Researcher: The target is an addiction module toxin of the HicA family, from Bacteria candidate phyla.

Target sequence: MTDDLGWRELINLAGVCWFVIFEGGKHTKVKAKSGKFITTIPRHHKLDRNLVKGIIKQFRLFGCDC

Starting nanobody, numbered sequentially along the chain: QVKLQQSGGGLVQPGGSLRLSCAASESVGYNYLMGWYRQAPGNQRELVATIFSRFLTNYADSVKGRFTISRDNAKNTVYLQMNNLEPGDTAVYYCNLRINPRGHEPEDYWGQGTQVTVSS

Structure prediction before any mutation:
């Protein structure tokens, strides 16, 4: 069963986790409120499963209860 | 203004089961994280389980394999199935909803709390 998380869902998740979003062309940057860099999210409707897992891991490391 | 209505707590013997429910008063869209937290007397509130979208779940280590979070989007409701309950699960359980409708600051909503007591 494929995960339903693409760029839009990950951006929404970052938002509810109090992260700050910065748009940049082909990629979106995600930072903590402190300004510390967390990750980037490619602007694709279909994302590789391992990439999504890595992004979630970074969100968790920065305090997201996801 | 979203209101969260909880139900389903109570007193149960060790090894028993309970199911908690948390219903939102209105549809909240698809940009949200829902979950359960618990607080025992003298302790800080701690994460129990969260669900985002349909399949992204997270569980505290202490409840993995015993508790299951799920949602029914048609009813705007999240559930926590609690099996093999232990005295250490005794706490007030709070439902949480986080949404970010404006894109720059999330809004937190909390249920009223429901007591779960596991005692022989």
């Amino acid at each position: 069963m494929t995960d339903d998380l693409g760029w839009r869902e990950l951006i929404n998740l970052a938002g509810v986790c109090w992260f700050v979003i910065f748009e940049g062309g082909k990629h979106t940057k995600v930072k903590a409120k402190s300004g510390k860099f967390i990750t980037t999210i490619p602007r694709h409707h279909k994302l590789d499963r391992n990439l999504v897992k890595g992004i979630i891991k970074q969100f968790r490391l920065f305090g997201c209860d996801c | 203004q979203v209101k969260l209505q909880q139900s389903g707590g109570g007193l149960v013997q060790p090894g028993g089961s309970l199911r908690l429910s948390c219903a939102a008063s209105e549809s909240v869209g698809y940009n949200y994280l829902m979950g359960w937290y618990r607080q025992a007397p003298g302790n800080q509130r701690e994460l129990v389980a969260t669900i985002f979208s349909r399949f992204l779940t997270n569980y505290a280590d202490s409840v993995k394999g015993r508790f299951t979070i799920s949602r029914d989007n048609a009813k705007n409701t999240v559930y926590l199935q609690m099996n093999n309950l232990e005295p250490g699960d005794t706490a007030v359980y709070y439902c949480n909803l986080r949404i970010n409708p404006r894109g720059h600051e999330p809004e937190d909503y909390w249920g009223q709390g429901t007591q779960v007591t596991v005692s022989s």

Modeller: Every structure and outcome here is a prediction, with no measured affinity behind it.

Researcher: The first trial changes the binder's tyrosine 30 to asparagine, leucine 33 to lysine and leucine 56 to valine. Tyr30 has no stable contact, Leu33 grazes target Val16, and Leu56 rests on target Leu5 and Ile56. What happens?

Modeller: The variant is far inferior by the score. Lys33 hydrogen-bonds to the target's Asp65 backbone while binder Asn58 loses that bond, and Val56 no longer reaches target Leu5. Either loss could matter.

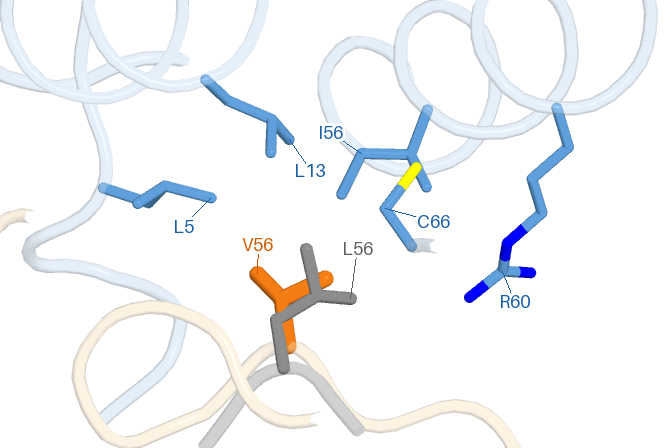
Leucine 56 to valine near target Leu5 and Ile56, with the old side chain gray, the new one orange and target residues blue. The close-ups each come from a single predicted structure, whose polar contacts are dashed; the text counts only contacts that most of the models share.

Researcher: What about arginine 54 to tyrosine, asparagine 58 to glutamate and isoleucine 99 to tryptophan? Arg54 forms a salt bridge with target Asp4, Asn58 contacts target Asp65 and Cys66, and Ile99 brushes target Val16.

Modeller: By the score, this is much inferior. Glu58 pairs with target Arg60, but the Asp4 bridge, the Asp65 bond and binder Thr57's backbone bond to Arg60 disappear. One new charge pair apparently cannot compensate.

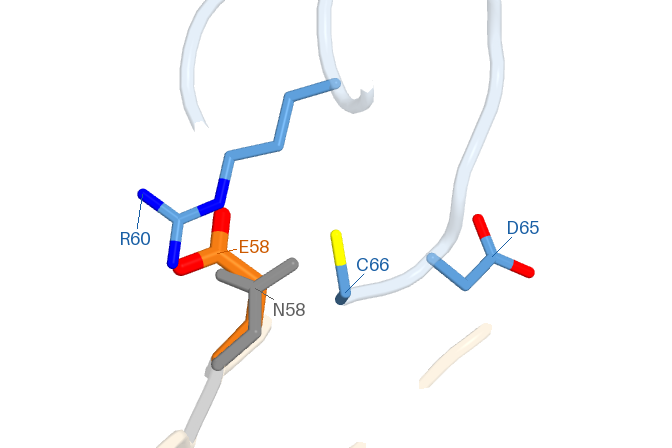
Asparagine 58 to glutamate beside target Arg60, Asp65 and Cys66.

Researcher: Take threonine 50 to arginine, leucine 56 to alanine and asparagine 58 to serine. Thr50 and Asn58 both bond to the target's Asp65 backbone, and Leu56 covers target Leu5 and Ile56.

Modeller: That is far inferior, and no reliable complex is predicted. Three contacting residues in CDR2, the second binding loop, change together, so none can be singled out.

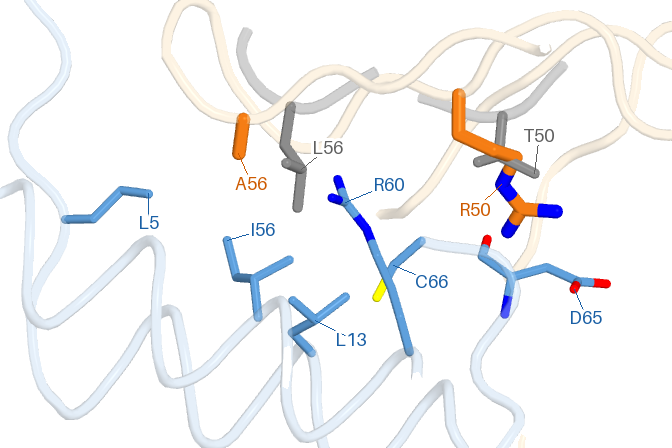
Leucine 56 to alanine and threonine 50 to arginine near target Leu5, Ile56 and Asp65.

Researcher: And leucine 56 to tyrosine, arginine 98 to tyrosine, asparagine 100 to threonine and proline 106 to valine? Leu56 has those same partners. The others all touch target Val16, with Arg98 also bridging to Asp65, Asn100 bonding to Gly15 and Pro106 meeting Trp18.

Modeller: The score marks it as greatly inferior, with the placement uncertain. Disturbing CDR2 and CDR3 together may remove too much support.

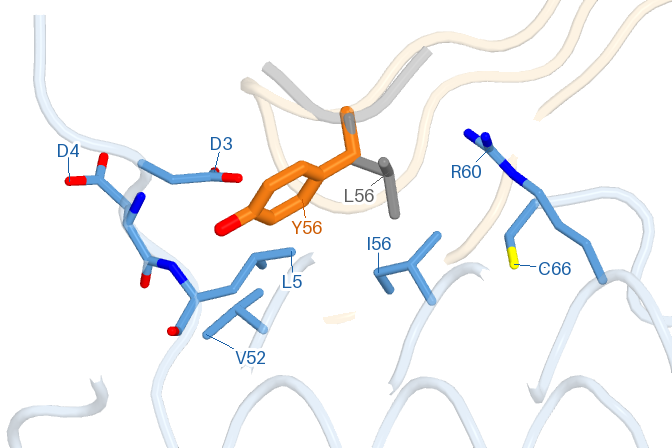
Leucine 56 to tyrosine, overlaid on the earlier pose near target Leu5 and Ile56.

Researcher: Next come serine 53 to tryptophan, asparagine 58 to phenylalanine and proline 106 to aspartate. Ser53 skims target Asp4 and Leu5, Asn58 meets target Asp65 and Cys66, and Pro106 lies against target Val16 and Trp18.

Modeller: It is plainly inferior. Trp53 adds packing on target Leu5 and Glu9, and Phe58 on target Arg60, but the bonds from binder positions 57 and 58 go, and Asp106 keeps only target Trp18. The added bulk seems a poor trade.

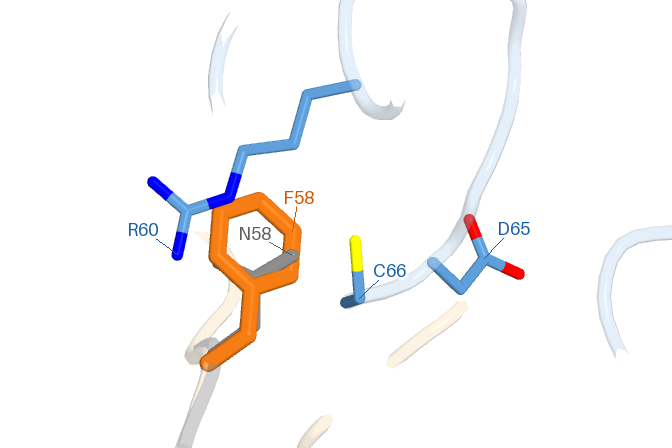
Asparagine 58 to phenylalanine beside target Arg60, Asp65 and Cys66.

Researcher: How does asparagine 58 to tryptophan fare alone, given Asn58's bond to the target's Asp65 backbone?

Modeller: Far inferior by the score. Trp58 still touches target Cys66 but loses the bond. A compact amide probably fits this spot better than a large ring.

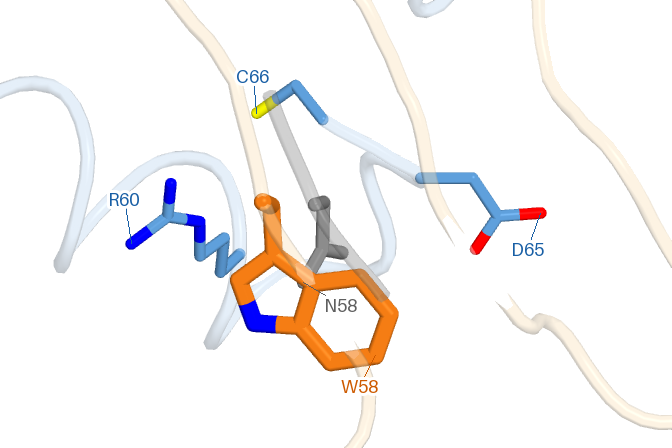
Asparagine 58 to tryptophan beside target Asp65 and Cys66.

Researcher: And threonine 50 to isoleucine, where Thr50 also bonds to that backbone?

Modeller: This mutation is clearly inferior. Ile50 packs against target Cys66 but has no hydroxyl for bonding, and binder Thr57 loses target Arg60. This pose seems to prefer a small polar residue here.

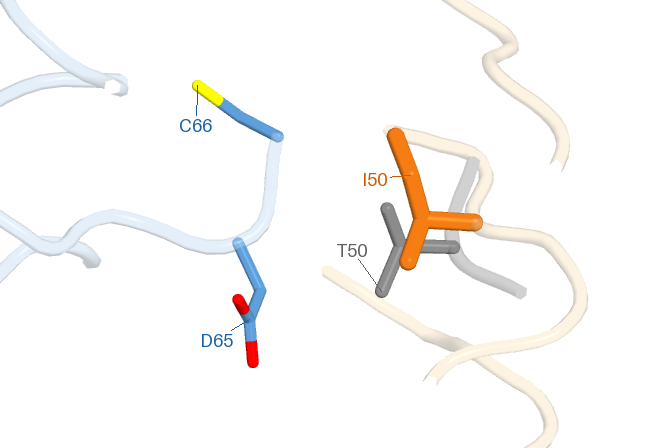
Threonine 50 to isoleucine beside target Asp65 and Cys66.

Researcher: Consider tyrosine 32 to asparagine, phenylalanine 55 to tyrosine and isoleucine 99 to threonine. Tyr32 has no lasting contact, Phe55 sits on target Met1 and Asp4, and Ile99 grazes target Val16.

Modeller: The combination is superior by the score and becomes the working design. Tyr55 keeps only target Met1, Asn32 gains no partner, and Thr99 still grazes target Val16. The contacts don't explain the gain.

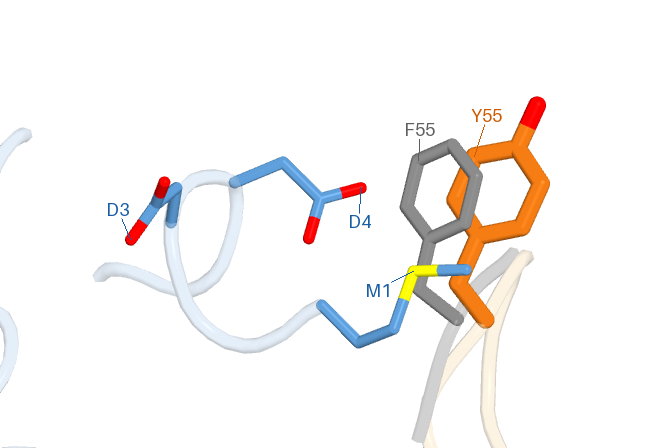
Phenylalanine 55 to tyrosine near target Met1, Asp3 and Asp4.

Researcher: From there, what about phenylalanine 52 to serine? Phe52 lies on target Glu9, Asn12 and Leu13.

Modeller: The result is far inferior. Ser52 holds no stable contact and the binder shifts. The ring probably anchors it by covering a stretch of helix that serine cannot span.

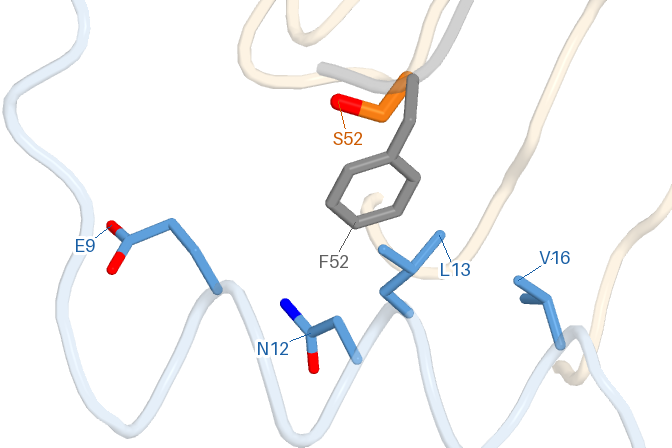
Phenylalanine 52 to serine facing target Glu9, Asn12 and Leu13.

Researcher: Arg98 now only brushes target Val16 and Asp65. What does arginine 98 to histidine do?

Modeller: By the score it is greatly inferior. His98 bonds to the target's Val16 backbone and Trp18, but the pose moves, separating binder Phe52 from target Glu9 and binder Asn58 from the Asp65 backbone. The new bonds may come at the expense of the wider fit.

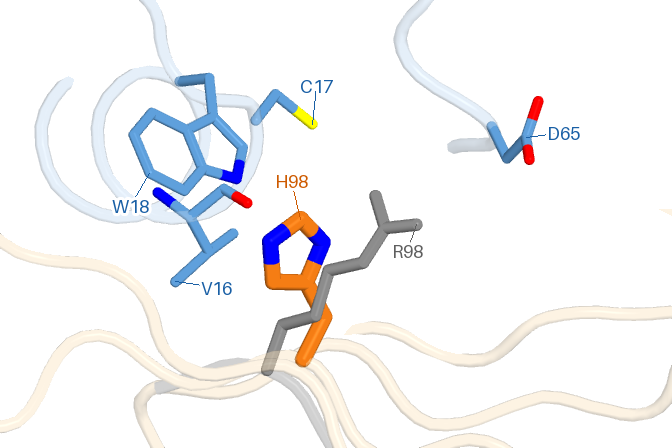
Arginine 98 to histidine near target Val16, Trp18 and Asp65.

Researcher: Then phenylalanine 52 to arginine, threonine 57 to methionine and arginine 98 to serine? Phe52 covers the target helix, Thr57 skims target Arg60 and Cys66, and Arg98 skims target Val16 and Asp65.

Modeller: Far inferior, with no dependable binding arrangement predicted. That fits the sensitivity of positions 52 and 98, though their shares cannot be separated.

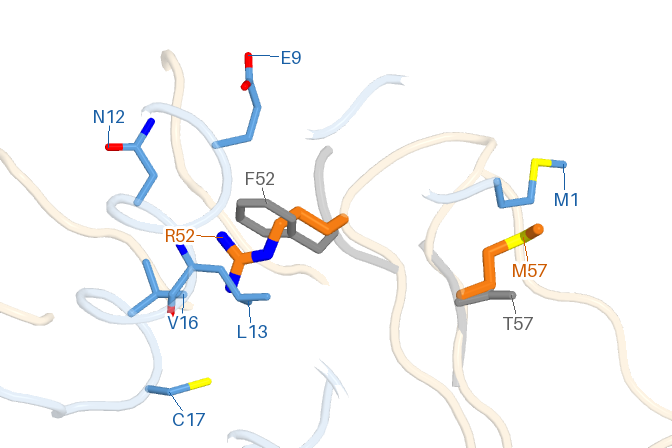
Phenylalanine 52 to arginine and threonine 57 to methionine, overlaid on the earlier pose with target Glu9, Asn12 and Leu13.

Researcher: How about asparagine 31 to threonine, tyrosine 55 to isoleucine and arginine 98 to leucine? Asn31 touches target Asn12, Tyr55 touches target Met1, and Arg98 has its light contacts.

Modeller: This trial is much inferior by the score and yields no trustworthy pose. Arg98 may matter more than its contacts suggest, perhaps by offsetting target Asp65's negative charge.

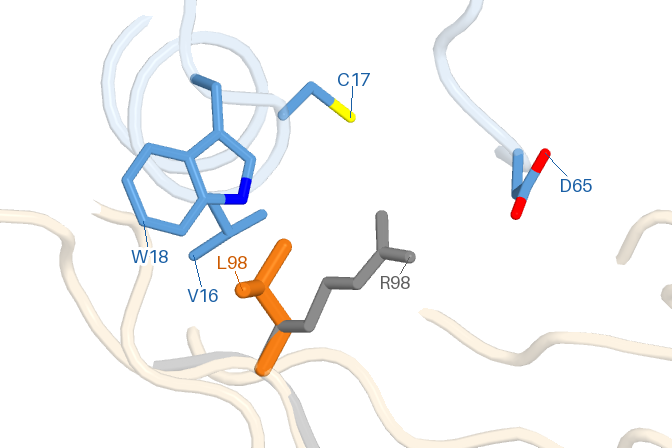
Arginine 98 to leucine, overlaid on the earlier pose near target Val16 and Asp65.

Researcher: What of asparagine 100 to serine alone? Asn100 rests on target Gly15.

Modeller: It is about level, so the working design stays. Ser100 touches target Gly15 and Val16, suggesting that either small polar residue fits.

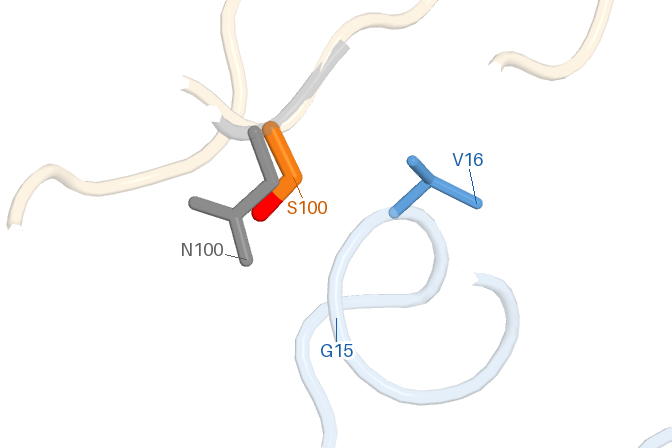
Asparagine 100 to serine beside target Gly15 and Val16.

Researcher: Suppose asparagine 100 to serine comes with tyrosine 30 to asparagine, asparagine 31 to glycine and serine 53 to glycine. Asn100 touches target Gly15, Tyr30 has no firm partner, Asn31 meets target Asn12, and Ser53 grazes target Leu5.

Modeller: That set is superior by the score and is carried forward. The binder shifts: Asn30 reaches target Leu5, Leu33 meets target Leu13 and Val16, and Phe52 gains target Leu10, while binder Tyr37 and Thr50 lose their bonds to target Asp65. Smaller side chains may allow closer hydrophobic packing, but no single mutation earns the credit.

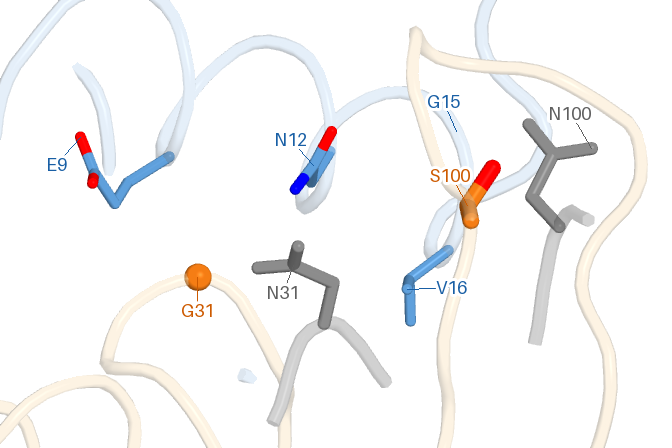
Asparagine 100 to serine and asparagine 31 to glycine near target Glu9, Asn12, Gly15 and Val16.

Researcher: Now threonine 57 to tyrosine, histidine 104 to serine and proline 106 to tyrosine? Thr57's backbone bonds to target Arg60, His104 brushes target Gly15, and Pro106 contacts target Val16 and Trp18.

Modeller: The score rates it plainly inferior. Tyr106 adds target Gly15 and binder Thr50 regains its bond, but the Arg60 bond goes, as do binder Arg54's salt bridge to target Asp3 and binder Arg102's backbone bond to target Asn12. Those losses probably outweigh the gains.

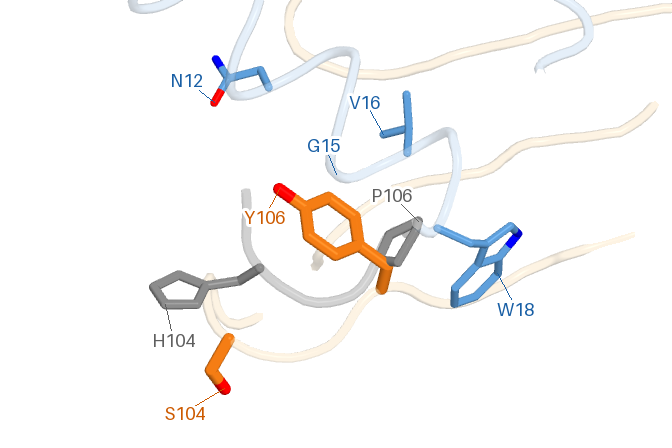
Proline 106 to tyrosine and histidine 104 to serine near target Gly15, Val16 and Trp18.

Researcher: And asparagine 32 to tyrosine, restoring the original residue? Asn32 makes no stable target contact.

Modeller: It is superior, and becomes the working design. Tyr32 makes none either, and some packing on target Val16 and Leu10 is lost, so contacts offer no explanation. The ring might support the CDR1 loop's shape.

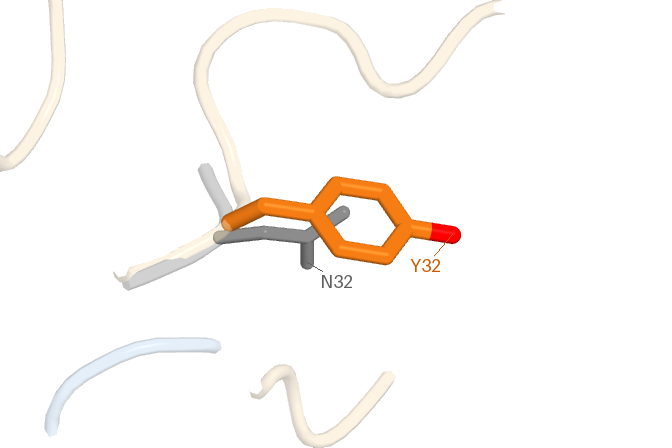
Asparagine 32 to tyrosine, with no target residue close enough to draw.

Researcher: What about asparagine 30 to tyrosine, threonine 99 to valine and arginine 102 to isoleucine? Asn30 bonds to the target's Thr2 backbone and touches its Leu5, Thr99 bonds to target Asn12, and Arg102 skims target Ile11, Asn12 and Ile21.

Modeller: By the score, that is clearly inferior. Ile102 packs against target Trp7 and Ile11, but both hydrogen bonds vanish, and binder Tyr55 and Leu56 leave target Leu5. Valine mimics threonine's shape without its hydroxyl, which may contribute.

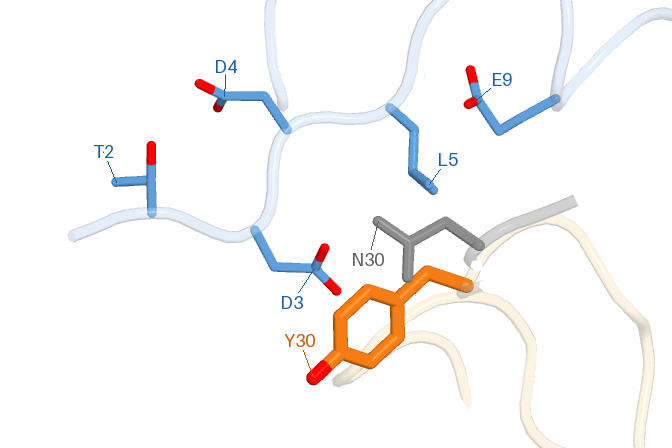
Asparagine 30 to tyrosine near target Thr2, Asp3 and Leu5.

Researcher: Which design is best overall?

Modeller: The working design with Tyr32 restored is far superior to the start by the score, with a confidently predicted interface. Its mutations leave it with Asn30, Gly31, Gly53, Tyr55, Thr99 and Ser100.

Final sequence: QVKLQQSGGGLVQPGGSLRLSCAASESVGNGYLMGWYRQAPGNQRELVATIFGRYLTNYADSVKGRFTISRDNAKNTVYLQMNNLEPGDTAVYYCNLRTSPRGHEPEDYWGQGTQVTVSS

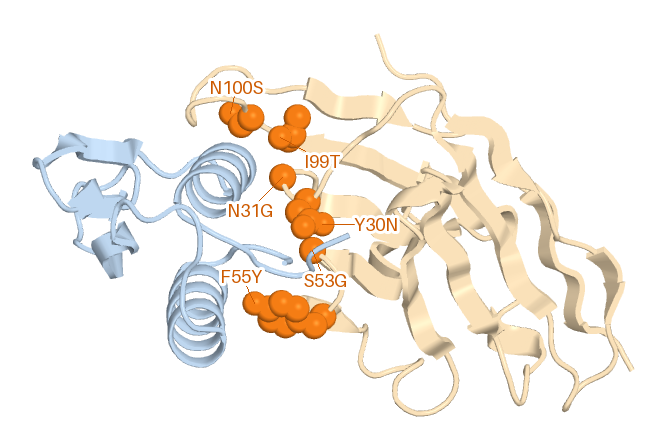
The final complex, with the target pale blue, the binder pale orange and side chains differing from the start as orange spheres.

Researcher: What does this target want from a binder?

Modeller: The predictions favor hydrophobic cover for the target's Leu5, Leu13 and Ile56, supplied by an aromatic ring at binder position 52, leucines at 33 and 56, and Tyr55. Around that, they favor polar partners: binder Asn30 for the target's Thr2 backbone, Arg54 for its Asp3, Thr99 for its Asn12, and the Thr57 backbone for its Arg60. Binder Arg98, a small polar residue at 100 and Pro106 cover the target's Gly15, Val16 and Trp18.

They argue against shrinking binder Phe52, replacing Arg98, putting a large ring at 58 or making 50 hydrophobic, although the last two were tested only in the starting design. Added contacts tend not to pay when they displace existing ones.